# Substitutions in a minibinder against a PadR family regulator

The target is a PadR family transcriptional regulator from Actinomycetes.

Target sequence: MSRSTTRLMVLGVVAYRGPIGGYGIEKTFNEWAVQRWASIAPPSIYQQLKTLNSEELIEPVAPASGRATEYRCTTAGQEELHRLLLDLLHEREVRPLSLVPLLHFTPTLPAAELLAGLSARIEAIDVALSLQDEMLERSAFLAPSHVAEIFRLNAHGLRGDRAWCAEFLARLGGNRPSADW

Starting binder: MKLTREELIELYRLAYEYDDRLSADPSADEEVKEAIYDAAEALSDAIYMGGYSEEEIDEIVEMVLEAIAAAKEQ

A model of the two together, with the target as the first chain:
């Protein structure tokens, strides 16, 4: 799991649920079961808060109660979150569950950009599927039959991801896109 | 009270568990719920963000112990 995932998740929670501090972010990650697909421990959360604050993507505010520092997202922080979400949508190498951070913060993304990104993702998946087919053909000459199963397994995963993208697009396409959706 | 970092983290985990328990209980006193959240948050900040004096950490520890005691009575 990359440092960009930790950055996206911490910035996203501040943007979506702020004002919030490190404790609230940890609680939010637990509520969302982030540990099932990522490992983001409290030291990493707090280090990221320091980094985002130094970059002026978030800013400290006085808490409503208690004594811990809380943060709100700045305009620059909203723009960075938007950039990180679009990067995720347009990743060339499609990976299982790579879109989970996007789905947590989908309300912050204009619907038109989501539709275009999902369409682009389906195209990337179709390219990857063609590559699996090519590797399967080549494996008939290269290796024991168990190697071909790697490409079959990958193709199964890609078809599953593609089907979900197409179904999501269909659900979105039945409604008019809006910034609030 | 003088606790090691490991002891502070163990206290934090206990406070976290009481906060989870109370936040899920609609019958628990709202003042008690707020107190345990604020105490756990302050302790988390002291452990992981830093910038607290030993005296401030002692005050936070006392606040956490009081909040846990109140949470136990729920």
């Amino acid at each position: 799991m990359s440092r960009s995932t930790t950055r996206l998740m911490v910035l996203g929670v501040v943007a979506y649920r702020g004002p919030i501090g490190g404790y609230g972010i940890e609680k939010t990650f637990n509520e969302w079961a982030v540990q099932r697909w990522a490992s983001i421990a409290p030291p990493s959360i707090y280090q990221q808060l320091k980094t985002l604050n130094s970059e002026e993507l978030i800013e400290p505010v006085a808490p409503a109660s208690g004594r811990a520092t809380e943060y709100r997202c700045t305009t620059a922080g909203q723009e960075e979150l938007h950039r990180l979400l679009l990067d995720l949508l347009h990743e060339r190498e499609v990976r299982p569950l790579s879109l989970v951070p996007l789905l947590h913060f989908t309300p912050t993304l204009p619907a038109a950009e989501l539709l275009a990104g999902l369409s682009a993702r389906i195209e990337a998946i179709d390219v990857a599927l063609s590559l699996q087919d090519e590797m399967l053909e080549r494996s008939a000459f290269l290796a024991p039959s168990h190697v071909a199963e790697i490409f079959r397994l990958n193709a199964h995963g890609l078809r599953g991801d593609r089907a979900w993208c197409a179904e999501f697009l269909a659900r979105l396409g039945g409604n008019r896109p809006s910034a609030d959706w | 009270m003088k606790l090691t970092r490991e002891e502070l983290i163990e206290l934090y985990r206990l406070a976290y568990e009481y906060d989870d328990r109370l936040s899920a209980d609609p019958s628990a006193d709202e003042e008690v719920k707020e107190a345990i959240y604020d105490a756990a948050e302050a302790l988390s900040d002291a452990i992981y963000m830093g910038g607290y004096s030993e005296e401030e950490i002692d005050e936070i520890v006392e606040m956490v112990l009081e909040a846990i005691a109140a949470a136990k009575e729920q």

All structures and binding effects here come from computed models of the complex, and none were measured.

## Helix 2 and the target's Ser65–Ala68 loop

With D19L/E34D/D45Y in place, predicted binding is far weaker than for the starting design. Originally, binder Asp19 on helix 1 hydrogen-bonds to target Tyr23 and forms a salt bridge with Lys27. On helix 2, Glu34 hydrogen-bonds to target Ser65, and Asp45 rests against target Ala68. Leucine cannot make Asp19's polar bonds, but the mutant has no reliable docking position, so its contacts cannot tell us which substitution matters.

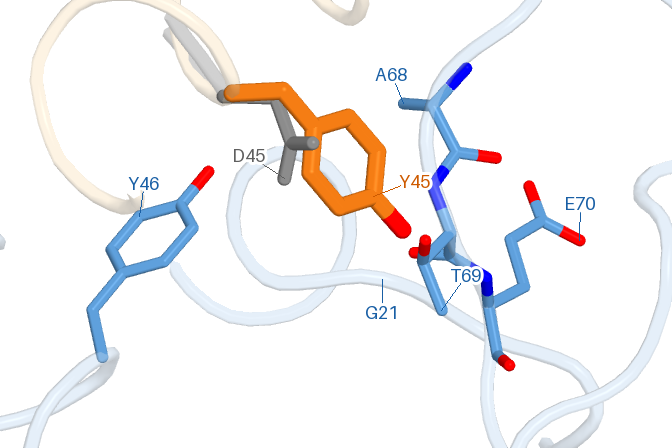
D45Y laid onto the starting pose near target Tyr46, Ala68 and Thr69, with the old side chain gray, the new one orange and target residues blue. Dashes in these pictures mark polar contacts in a single prediction; the description keeps to bonds found in a majority of the models.

Following E41W/A42E/D45R, the binder is expected to bind much less tightly. Binder Glu41 lies against target Tyr23 and Ala68, uncomfortably near the negative Glu70. Tryptophan removes that repulsion and spreads onto Gly21, Thr69 and Glu70, while binder Arg45 adds contact with target Tyr46. However, position 42 loses target Arg67, and binder Asp38 loses Ser65. The added bulk may keep helix 2 from seating against the loop.

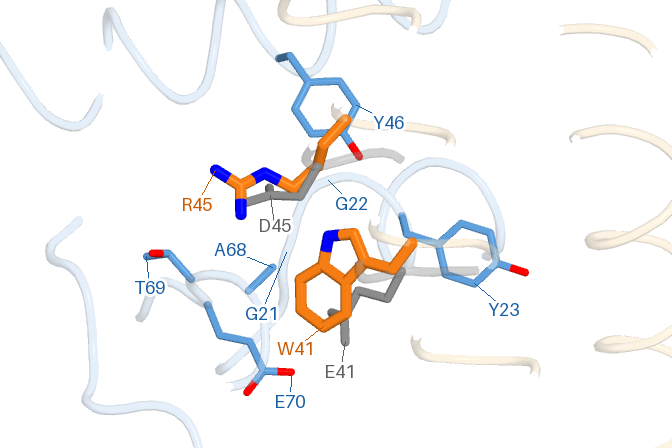
E41W and D45R beside target Tyr23, Tyr46, Ala68, Thr69 and Glu70.

Engineered into the starting design, E34K/M63E tightens predicted binding, and this mutant becomes the current lead. Binder Lys34 hydrogen-bonds to target Ser65 just as glutamate did. On helix 3, Met63 has no lasting contact, whereas Glu63 joins binder Glu59 in pairing with target Arg67. Binder Asp45 also gains hydrogen bonds to target Tyr46 and the Thr69 backbone. The new salt bridge is a plausible explanation, though it is not tested alone.

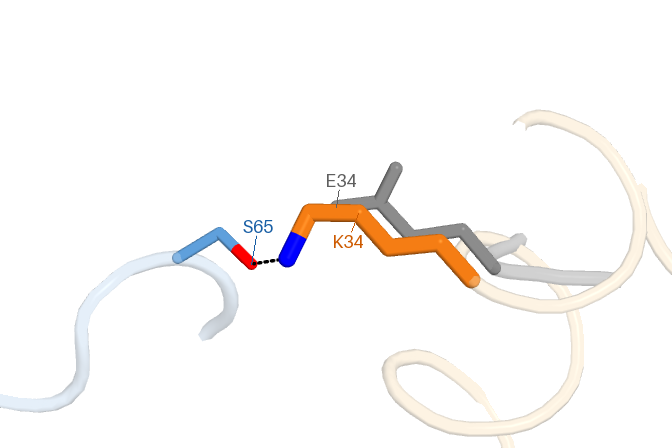
E34K beside target Ser65.

## Around target Tyr23 and Tyr46

Carrying S27G/S44E/S53T, the modelled complex appears about as stable as the current lead, which stays in place. Binder loop positions 27 and 53 make no lasting target contact before or after. Binder Ser44 touches target Tyr23 and hydrogen-bonds to Tyr46. Glutamate keeps both and reaches the Tyr23 backbone, but it also brings negative charge near target Glu26, and binder Asp45 loses its bond to Tyr46. These effects may cancel.

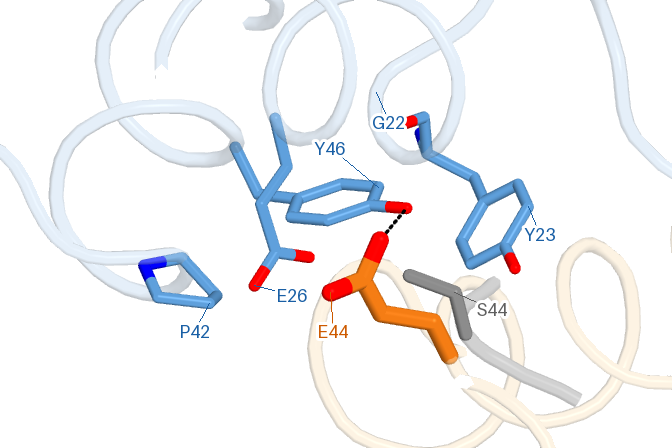
S44E among target Tyr23, Glu26, Pro42 and Tyr46.

When Y16R/I60Y is introduced, the predicted complex is much weaker. Binder Tyr16 lies across target Tyr23, Glu26 and Lys27; arginine gains a salt bridge with Glu26 but leaves Lys27. Binder Tyr60 touches target Arg67 as isoleucine did, yet Ala42 loses that arginine, and the hydrogen bonds to target Ser65 disappear. The larger ring may disturb the fit against the loop, although Arg16 could also be responsible.

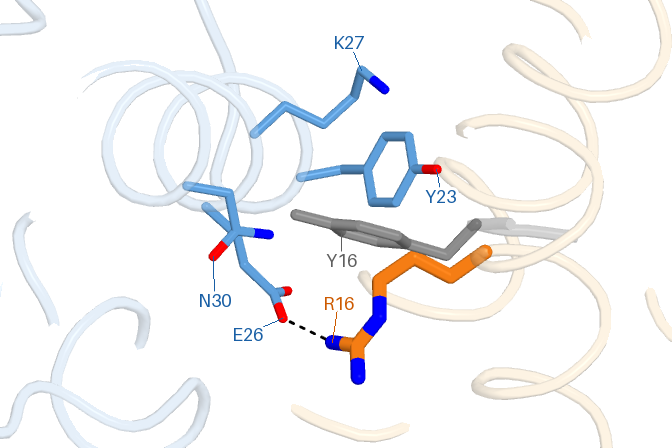
Y16R beside target Tyr23, Glu26, Lys27 and Asn30.

With Y37F/E63R in place, computed binding is weaker than for the current lead. Binder Phe37 sits against target Tyr23 as tyrosine did, so removing the hydroxyl costs no evident contact there. Binder Arg63 gives up the salt bridge with target Arg67 and finds no replacement. The charge reversal is the likelier cause, since an acid complements that arginine and another base does not.

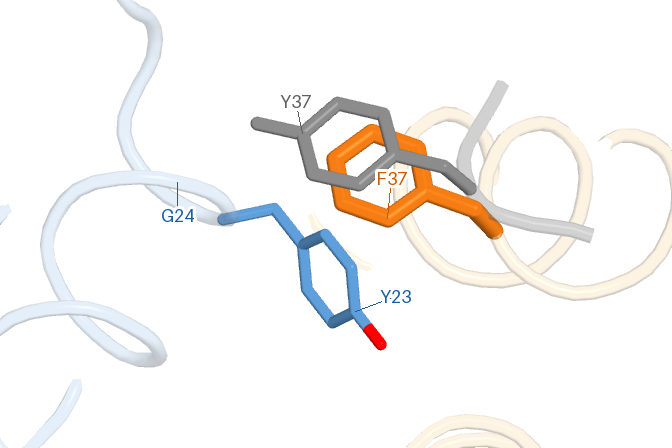
Y37F beside target Tyr23 and Gly24.

Following D45G/Y48N, the binder is predicted to hold the target less tightly. Binder Gly45 has a backbone hydrogen bond to target Tyr46 but lacks aspartate's contacts with Ala68 and Thr69. Binder Tyr48 covers target Pro42, Pro43 and Tyr46, while the smaller, polar asparagine misses Pro43. Both substitutions probably leave the interface less well filled, and glycine also tends to destabilize helices.

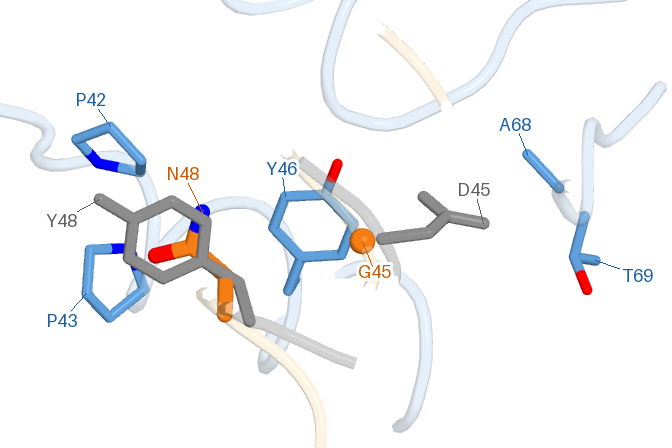
Y48N and D45G facing target Pro42, Pro43, Tyr46, Ala68 and Thr69.

Engineered into the current lead, K34F/S44N loosens predicted binding sharply. Binder Phe34 cannot replace lysine's hydrogen bond to target Ser65 and makes no lasting contact. Binder Asn44 retains serine's partners and adds a hydrogen bond to target Glu26, while neighboring Asp45 loses its bond to the target Thr69 backbone. These modest changes do not readily explain so large a drop.

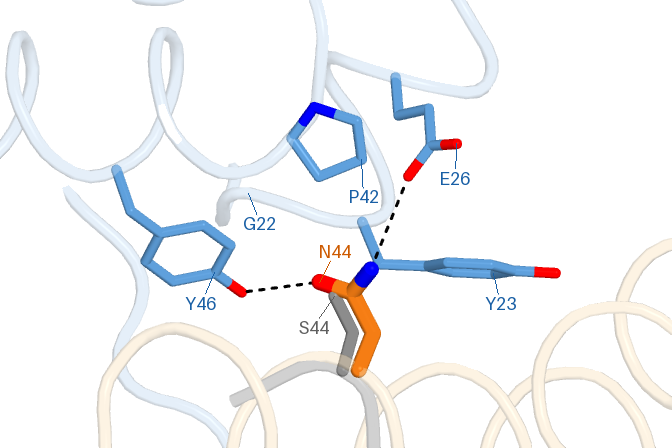
S44N among target Tyr23, Glu26, Pro42 and Tyr46.

## The flanks at target Lys27 and Arg67

Carrying Y16S/E30P, the predicted complex looks as stable as the current lead, and the substitutions are not kept. Binder Ser16 trades tyrosine's broad contact with target Tyr23, Glu26 and Lys27 for side-chain and backbone hydrogen bonds to Lys27. Binder Asp19 loses its salt bridge to that lysine, and position 30 has no lasting contact in either form. The ring at 16 seems dispensable, perhaps because polar bonding compensates.

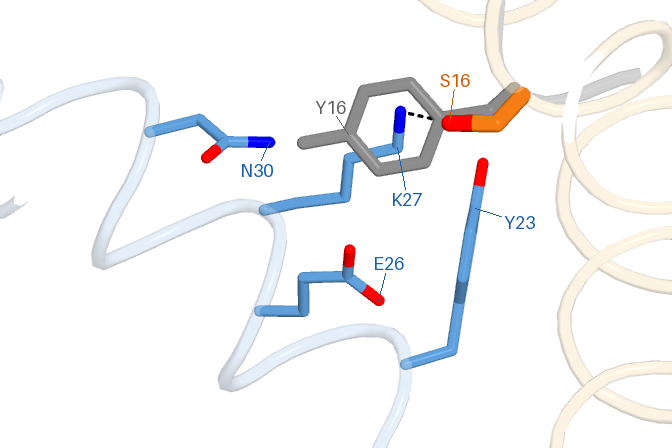
Y16S beside target Tyr23, Glu26, Lys27 and Asn30.

When S44D/E59D/E63R is introduced, the modelled complex is far weaker. Both helix 3 salt bridges to target Arg67 vanish: binder Asp59 is presumably too short, and Arg63 bonds to the target Gly66 backbone instead. Binder Asp38 pairs with Arg67 but loses Ser65. Binder Asp44 keeps serine's partners while placing an acid near target Glu26. Glutamate is tolerated at 44, so the lost salt bridges look more important than that charge.

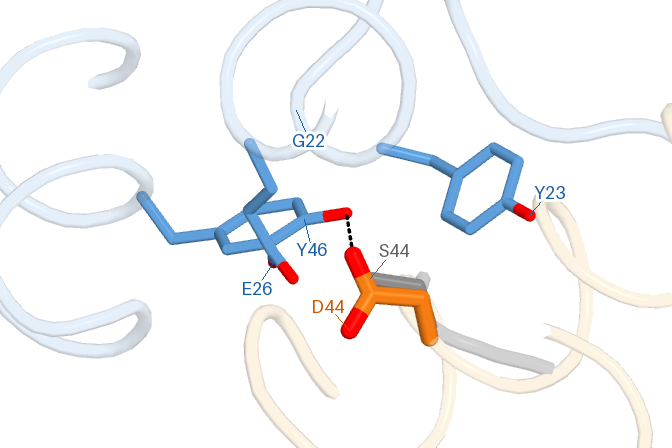
S44D beside target Tyr23, Glu26 and Tyr46.

With D20E/D45V/Y48L in place, expected binding is much weaker than for the current lead. Binder Glu20 preserves aspartate's salt bridge with target Lys27, and Leu48 touches the same target residues as tyrosine, though without a flat ring. Binder Val45 contacts only target Tyr46, giving up Ala68 and the hydrogen bonds to Tyr46 and Thr69. That is the clearest loss, and it suggests that position 45 needs a hydrogen-bond acceptor.

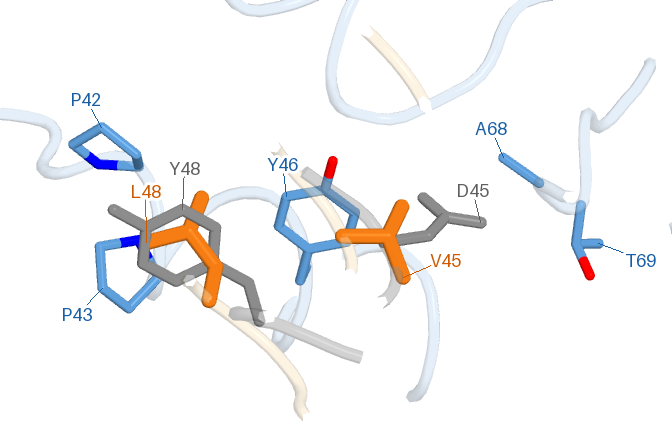
Y48L and D45V facing target Pro42, Pro43, Tyr46, Ala68 and Thr69.

Following Y12W/D20Q/D45W, the binder is predicted to bind far less tightly. Binder Trp12 touches target Tyr23 and Glu26 but lacks tyrosine's hydrogen bond to Glu26. Neutral Gln20 drops the salt bridge with target Lys27. Binder Trp45 lies against target Tyr46, Ala68 and Thr69 without aspartate's hydrogen bonds. Each substitution removes a polar interaction, and larger rings apparently do not make up for it.

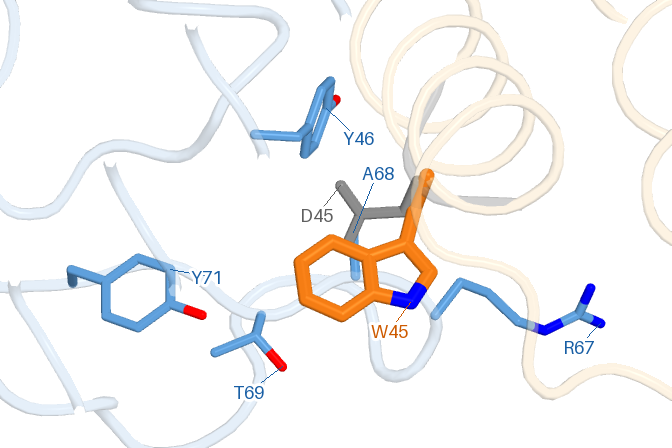
D45W beside target Tyr46, Arg67, Ala68, Thr69 and Tyr71.

## The central face of helix 2

Engineered into the current lead, K34W/E41Q/Y48F roughly preserves predicted binding, so the lead is unchanged. Binder Trp34 loses the bond to target Ser65, which suggests that this bond is optional. Binder Gln41 stays against target Tyr23 and Ala68 and replaces the repulsion from Glu70 with a hydrogen bond. Binder Phe48 keeps all of tyrosine's partners, implying that the ring matters more than its hydroxyl.

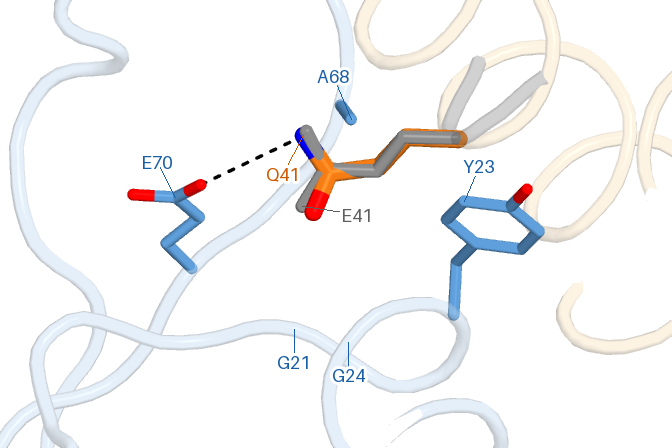
E41Q among target Gly21, Tyr23, Ala68 and Glu70.

Carrying E41L/Y48H, the computed complex appears much less stable than the current lead. Binder Leu41 keeps glutamate's neighbors and adds target Gly21, while His48 still meets target Pro42, Pro43 and Tyr46. Yet the binder shifts position and loses its hydrogen bonds to target Ser65. Branched leucine may fit poorly beside Glu70, or the more polar histidine may be an inferior cover for the prolines.

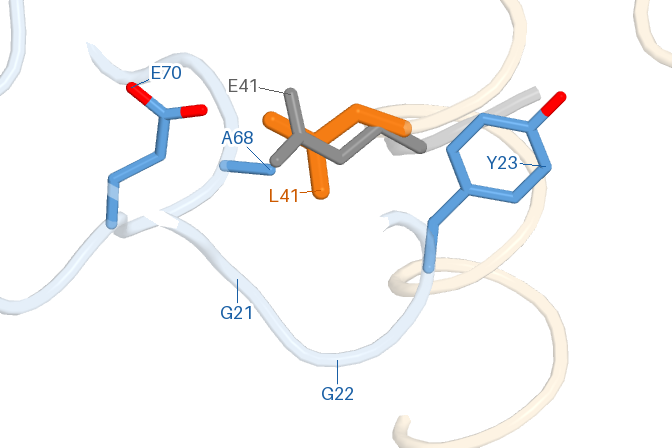
E41L among target Gly21, Tyr23, Ala68 and Glu70.

When A40F/A42D/S44I is introduced, the predicted complex is greatly weakened. Binder Phe40 touches target Tyr23, as alanine did. Asp42 turns alanine's simple contact with target Arg67 into a salt bridge and adds bonds to the loop backbone. Ile44 gains target Pro42 but cannot hydrogen-bond to Tyr46. Binder Asp45 also loses its bond to Tyr46, and Asp20 its salt bridge with target Lys27. Enlarging these small residues may crowd the interface despite the new contacts.

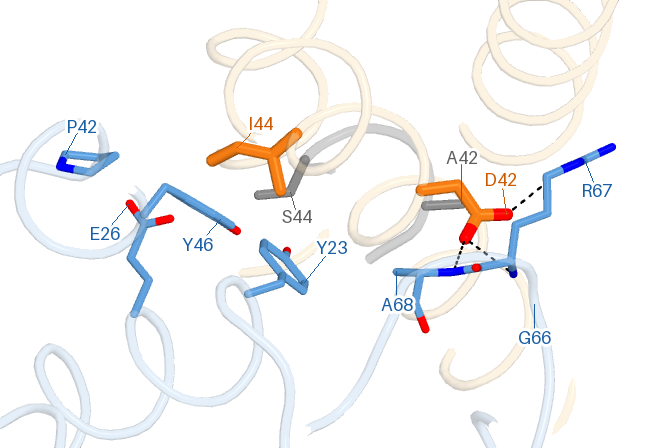
A42D and S44I with target Tyr23, Tyr46, Gly66, Arg67 and Ala68.

With Y16S/E41A/D45E in place, predicted binding is stronger than for the current lead, and all three substitutions are kept. Binder Ser16 again hydrogen-bonds to target Lys27 as Asp19 loses its salt bridge. Ala41 touches only target Tyr23, removing the acid beside Glu70. The longer Glu45 lies against target Tyr46, Ala68 and Thr69, and now bonds to both the side chain and backbone of Thr69. Since Y16S also appears in a neutral mutant, the gain probably comes from 41, 45 or both.

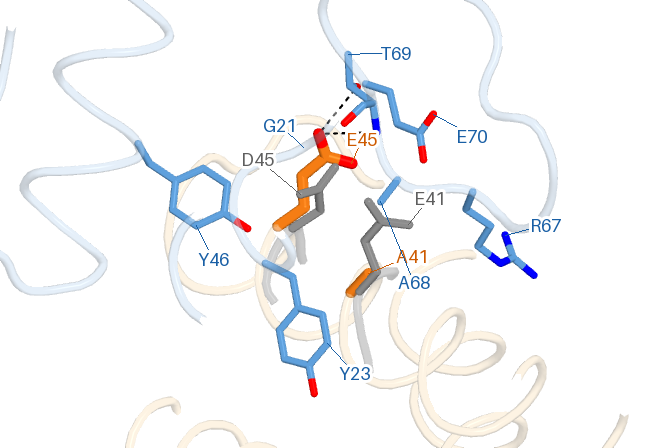
D45E and E41A with target Tyr23, Tyr46, Ala68, Thr69 and Glu70.

## What this target wants

The best design overall carries Y16S/E34K/E41A/D45E/M63E and is predicted to bind far better than the start.

Final binder: MKLTREELIELYRLASEYDDRLSADPSADEEVKKAIYDAAAALSEAIYMGGYSEEEIDEIVEEVLEAIAAAKEQ

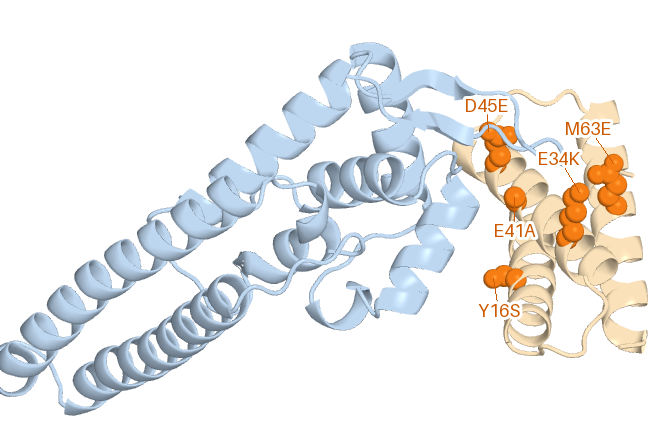
The final complex, with the target pale blue, the binder pale orange and side chains that differ from the start as orange spheres.

The predictions favor surrounding target Tyr23 with binder Tyr12, Asp19, Tyr37 and small residues at 40, 41 and 44. They favor an acid at binder position 45, with glutamate in the best design, bonding to target Tyr46 and Thr69. Position 48 suits tyrosine or phenylalanine over target Pro42 and Pro43.

On the flanks, the models favor binder Asp20 and Ser16 facing target Lys27, and Asp38 bonding to target Ser65. Target Arg67 is best met by binder Glu59 and Glu63, with Ala42 and Ile60 alongside. Binder position 34 seems less important and has no lasting contact in the final model.

The predictions disfavor non-acidic residues at binder position 45, tryptophan or leucine at 41, acids at 42 and arginine at 63. Because every mutant combines substitutions, these preferences are inferences, but extra contact repeatedly fails to help when existing hydrogen bonds and salt bridges are lost.